Student: The target is lysozyme from Chironomini.

Target sequence: MAFLKFFVLTILINCVNSEFYLSNLNATCLRCLCEGLTNCDVTRGCIDEYCGPFYISRIYWADAGKIVFNEDNPNRENAFSDCARDYQCSTRIVTNHMIKYAKDCNNDQVVDCLDYAAIHLNGFINCHIDLETLSYGKDFLDRFRKCKLY

Starting binder: MLSREELREILRELFREMMPGISDEQLEKIVDALLSIPEFLDPDSDDDQADALKKLVGQIKQYLGGVELSEEEKEELARRFREAVRKRRAQ

A model of the two together, with the target as the first chain:
């Protein structure tokens, strides 16, 4: 997939993969990500300042570009929490975050759903840190691995 | 009110002191994200600004990953922030 984008235009060089196309961040991956995070609990609201099925903080949302519902206002008091608590809106937050930061965290030459999970949980700079070594990472992986990415 | 650049200088100093392993790239990303949040930039008071910082800094693990401040460290960060603001206002 990455090589196809490179080939198609010639002028779409190495920056294409990180700026225009997110391989393997599909509906199944997003569902598995939220399963690992919260069991995709769309009813959880905001707990300890983390909101919705994707466990999104206000800093994460702001850095992802302050995504809100269509015609909403990012400065409205509940704009963040309303979007983060909604499955479809919150997948836009996660997707925009990954557009900025996707990379091959485990050096297997593929950006895959485990890479997106590591970026989501550990940030893009530290996404090489093995989730198995972290207590919250183990909890996430217990649920994430039961989800079929296939 | 302190300028955006004065706030940036305060935040850089505090995060370097409190998280000595932080990279320059991580530091600037956190500072940029904080400075984009209205509750921090336009608070009702300096105490509200420090309280906003404490709350927002508790959320940085999802952004930085693996880095987690204890409640004591968050309180100390807020305390040092209040002092840095107070000093700048006294000048």

Tutor: All structures and binding effects here are computed predictions that only experiments could confirm.

Student: What does mutating the binder's glutamate 25 to glutamine do?

Tutor: Glu25, in helix 2, has no assignable contacts, because the starting binder cannot be placed reliably on the target. The mutation is computed to be about neutral. Removing the charge leaves the placement uncertain, and the starting design stays.

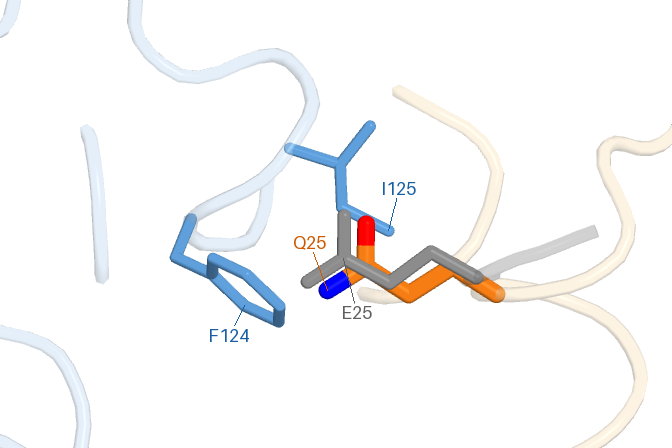
Glutamate 25 to glutamine, with the old side chain in gray, the new one in orange, and target residues Phe124 and Ile125 in blue. Only one of the repeated predictions is pictured each time, with dashes for its possible hydrogen bonds; the discussion ignores those that don't recur across predictions.

Student: And glutamine 59 to phenylalanine?

Tutor: The binder's Gln59, in helix 3, likewise has no reliable partners. This is a predicted loss and is dropped. There is still no trustworthy pose, so contacts cannot explain it.

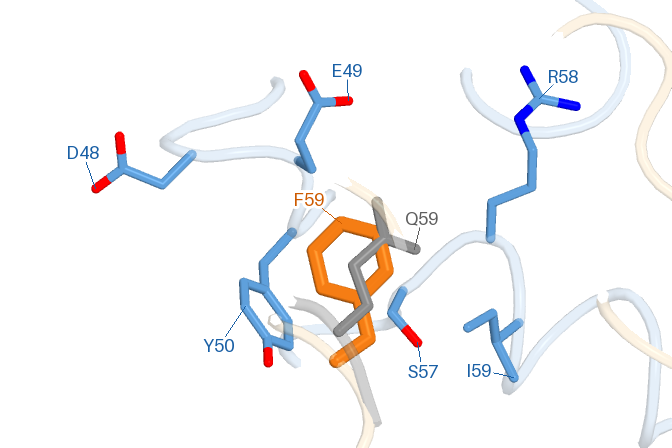
Glutamine 59 to phenylalanine, with target residues including Tyr50, Ser57 and Arg58.

Student: What about glutamine 59 to glycine?

Tutor: Replacing that same glutamine gives a large predicted gain, and this becomes the best design so far. The binder now has a defined pose, with its Gly59 backbone hydrogen bonding to the target's Ser57. Having no side chain probably lets the helix approach closely where glutamine or phenylalanine would get in the way.

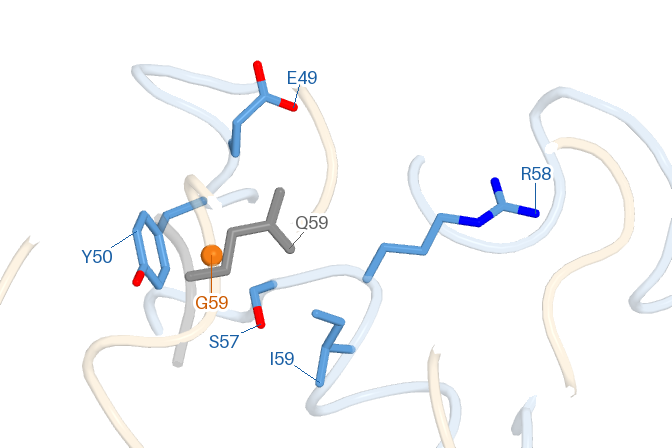
Glutamine 59 to glycine, with target residues including Tyr50, Ser57 and Arg58.

Student: With Gly59 in place, how does isoleucine 30 to leucine fare?

Tutor: Ile30, in helix 2, only grazes the target's Ile59. The mutant underperforms in silico. Leucine grazes the same residue, but the binder's Ala33 and Tyr63 lose their packing on the target's Ile59 and Tyr60, respectively. The different branching may alter how the helices sit.

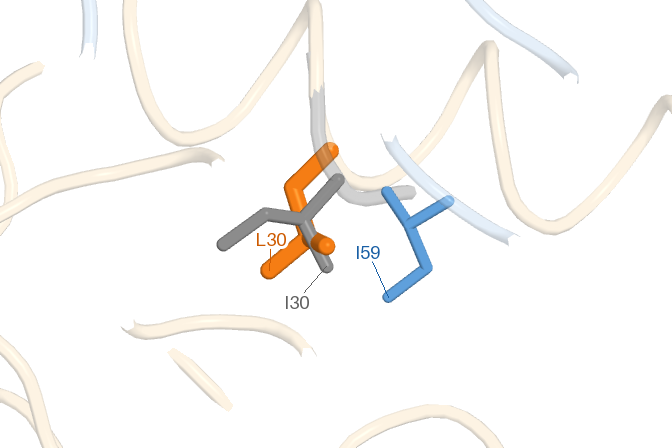
Isoleucine 30 to leucine, with the target's Ile59.

Student: What happens with lysine 61 to histidine?

Tutor: Lys61, in helix 3, hydrogen bonds through its backbone to the target's Tyr50. The mutation is computed to be unfavorable. Histidine lacks that bond and merely brushes the target's Tyr50, Leu121, Asn122 and Gly123. Backbone bonds from the binder's Gly59 and Gly65 also disappear, suggesting that the ring unsettles this stretch of chain.

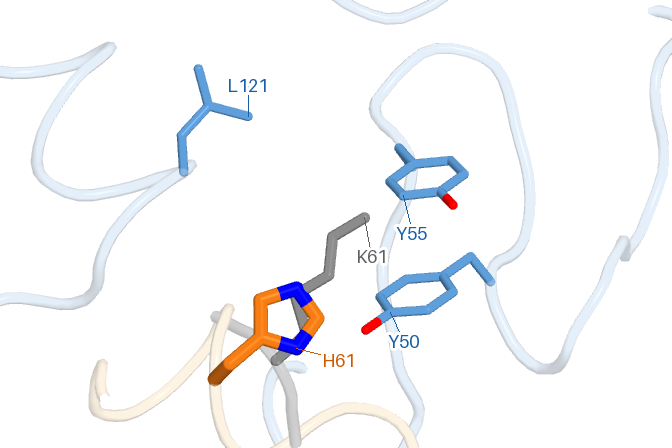
Lysine 61 to histidine, with the target's Tyr50, Tyr55 and Leu121.

Student: And leucine 64 to phenylalanine?

Tutor: Leu64, at the end of helix 3, lightly touches the target's Asn122 and Asn126. This step is a predicted loss. Phe64 gains a backbone hydrogen bond to Asn126, but the binder's Gln62 stops bonding to the target's His120, and the binder's Tyr63 leaves the target's Tyr60. Fitting the ring may cost its neighbors more than the new bond returns.

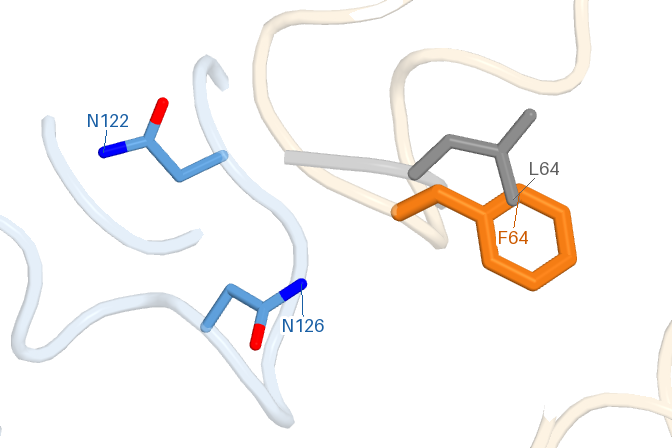
Leucine 64 to phenylalanine, with the target's Asn122 and Asn126.

Student: How about leucine 56 to phenylalanine?

Tutor: Leu56, in helix 3, rests against the target's Arg58. The mutant is far less likely to bind, by the model. Phe56 lies against the target's Ile59 instead, while the binder's Glu25 and Lys29 lose their packing on the target's Phe124 and Tyr101, respectively. The larger side chain seems to shift the whole binder.

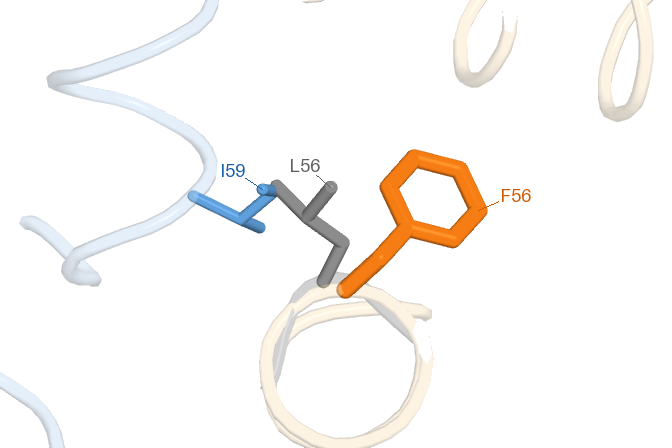
Leucine 56 to phenylalanine, with the target's Ile59 and the old binder laid onto the new pose.

Student: What does glycine 66 to alanine do?

Tutor: Gly66, in the loop after helix 3, skims the target's Leu121, Asn122 and Tyr136. Alanine is computed to be unfavorable. It packs against Tyr136 and bonds to it through the backbone, but the binder's Gly58 and Lys61 lose their backbone bonds to the target's Tyr50. A less flexible loop may pull the preceding helix out of place.

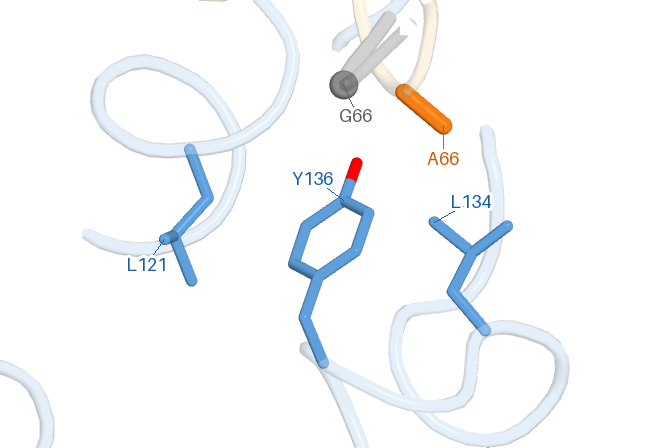
Glycine 66 to alanine, with the target's Leu121, Leu134 and Tyr136.

Student: And leucine 56 to glutamine?

Tutor: This again replaces the leucine lying against the target's Arg58, and it is predicted to be severely damaging. Gln56 touches both Arg58 and Ile59 on the target, yet contacts elsewhere go, including that of the binder's Ile37 with the target's Ala62. Since phenylalanine also fares badly, both leucine's size and its nonpolar character probably matter.

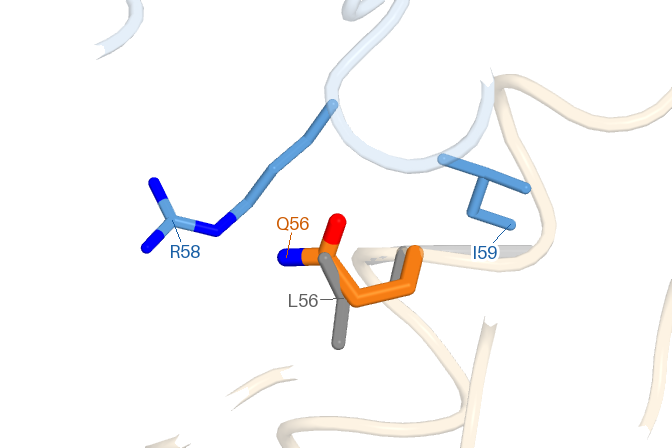
Leucine 56 to glutamine, with the target's Arg58 and Ile59.

Student: What about lysine 29 to alanine?

Tutor: Lys29, in helix 2, lies against the target's Tyr101 and Phe124, close to the like charge of the target's Lys100. The result is a large predicted loss. Alanine hardly reaches Tyr101 and no longer meets Phe124. Losing contact with those rings likely outweighs any relief from charge repulsion.

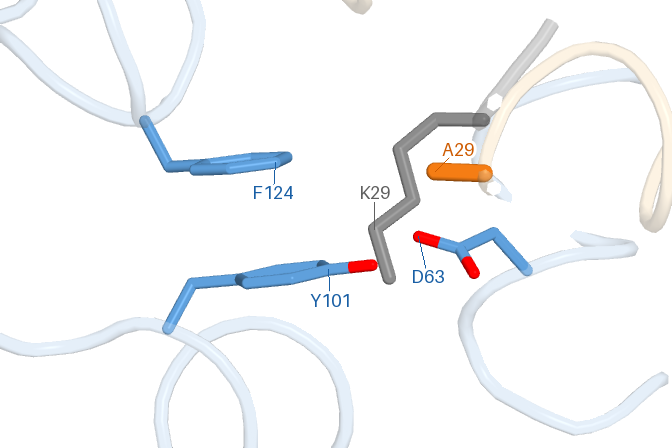
Lysine 29 to alanine, with the target's Asp63, Tyr101 and Phe124.

Student: How does isoleucine 30 to threonine turn out?

Tutor: Ile30 has only its glancing contact with the target's Ile59. The mutant underperforms badly in silico. Threonine makes no consistent contact, and the binder's Tyr63 comes off the target's Tyr60, as it does with leucine here. Isoleucine may support the binder's own core, a job that suits a small polar residue poorly.

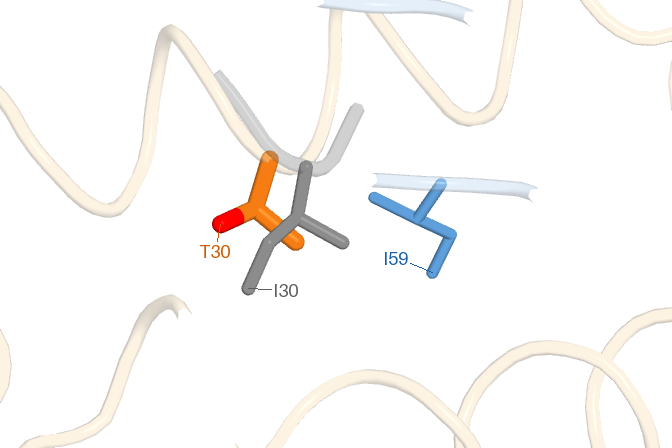
Isoleucine 30 to threonine, with the target's Ile59.

Student: And lysine 29 to tyrosine?

Tutor: The lysine, again, sits on the target's Tyr101 and Phe124, near Lys100. Tyrosine is computed to be strongly unfavorable. It keeps both aromatic partners and adds the target's Ile125, but the binder's Glu25 loses Phe124, and the binder's Gln62 loses bonds to the target's Tyr55 and His120. The ring may be too bulky to let the rest settle.

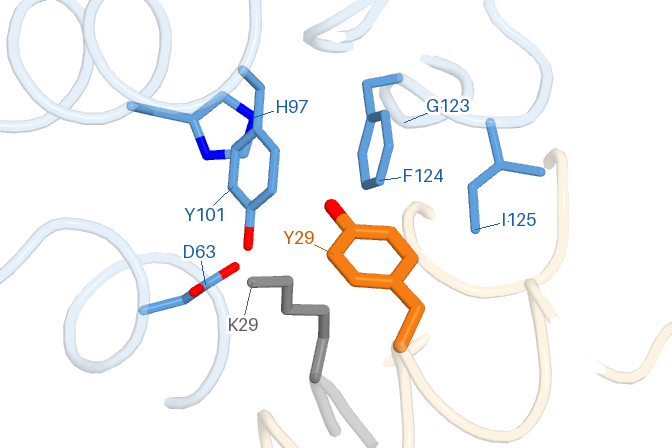
Lysine 29 to tyrosine, with target residues including Tyr101, Phe124 and Ile125.

Student: What happens with lysine 55 to glutamate?

Tutor: Lys55, in helix 3, leans on the target's Glu49. This step is predicted to be very damaging. Glu55 still touches Glu49, so the likely cause is repulsion between negative charges. The binder also loses backbone bonds to the target's Tyr50 and Tyr136.

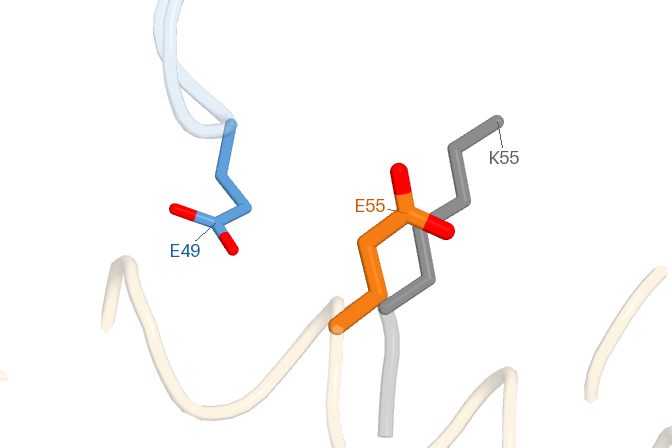
Lysine 55 to glutamate, with the target's Glu49.

Student: And lysine 29 to isoleucine?

Tutor: The best design so far still carries only the Gly59 mutation, with Lys29 against the target's Tyr101 and Phe124 and near its Lys100. The mutant outperforms it in silico and takes its place. Ile29 keeps both aromatic contacts without the positive charge. Alanine and tyrosine remove that charge too, so a nonpolar side chain of suitable size is probably what counts. The binder's Gln62 also gains contacts with the target's Tyr50 and Ser57, but does so in several unfavorable steps as well.

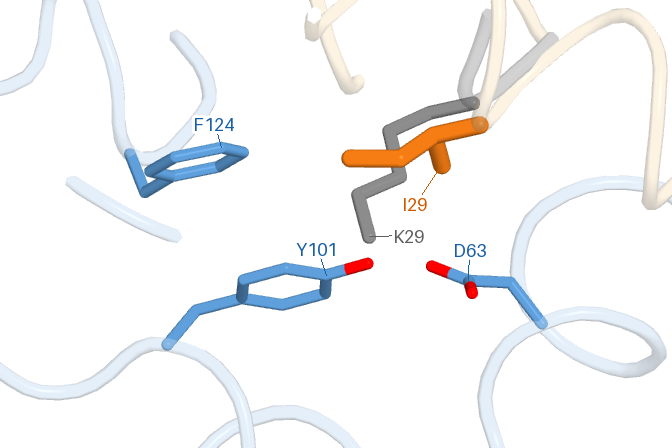
Lysine 29 to isoleucine, with the target's Asp63, Tyr101 and Phe124.

Student: With Ile29 and Gly59 in the binder, what does serine 36 to glutamate do?

Tutor: Ser36, in helix 2, makes a backbone hydrogen bond to the target's Lys66. The mutation is predicted to be tolerated, with no clear gain, so serine stays. Glutamate keeps the bond and adds packing and a salt bridge with Lys66. That pairing may only repay the cost of drawing both charges away from water.

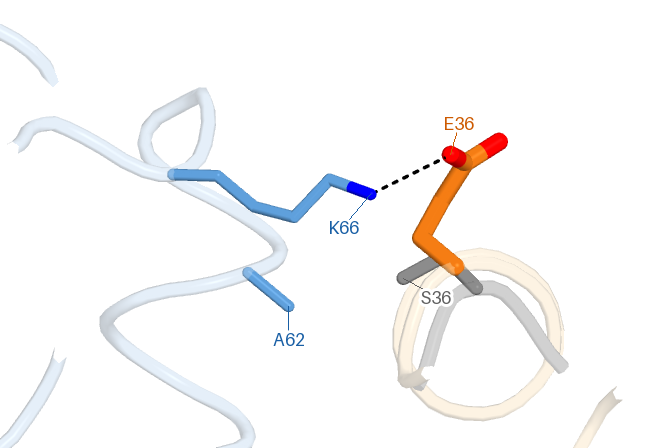
Serine 36 to glutamate, with the target's Ala62 and Lys66.

Student: Which design is best overall?

Tutor: The one combining glutamine 59 to glycine with lysine 29 to isoleucine. By the model, it is far more likely to bind than the start, and its interface is predicted with confidence.

Final binder: MLSREELREILRELFREMMPGISDEQLEIIVDALLSIPEFLDPDSDDDQADALKKLVGGIKQYLGGVELSEEEKEELARRFREAVRKRRAQ

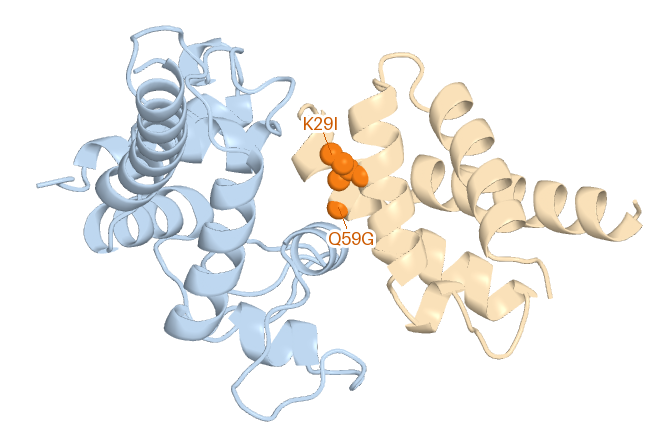
The whole final complex, with the target in pale blue, the binder in pale orange, and side chains that differ from the start as orange spheres.

Student: So what does this target want from a binder?

Tutor: The predictions favor a close approach by helix 3, with glycine at binder position 59. Nearby, the binder's Gln62 hydrogen bonds to the target's Tyr55, Ser57 and Gly123. The binder's Tyr63 nestles among the target's Ile59, Tyr60 and His97 and bonds to its Asp63. The binder's backbone at 58, 64, 65 and 66 supplies further hydrogen bonds.

On helix 2, they favor a medium-sized nonpolar side chain, isoleucine, at 29, against the target's Tyr101 and Phe124. The binder's Ala33 and Leu34 cover the target's Ile59, while the binder's Ile37 and Leu56 rest on the target's Arg58, which forms a salt bridge with the binder's Glu39.

They also favor keeping the binder's Ile30, Lys55, Leu56, Lys61 and Gly66. They argue against the aromatic replacements tried at 29, 56, 59 and 64, a very short side chain at 29, polar residues at 30 or 56, and a negative charge facing the target's Glu49. An added local contact often brings no predicted gain when others are lost elsewhere.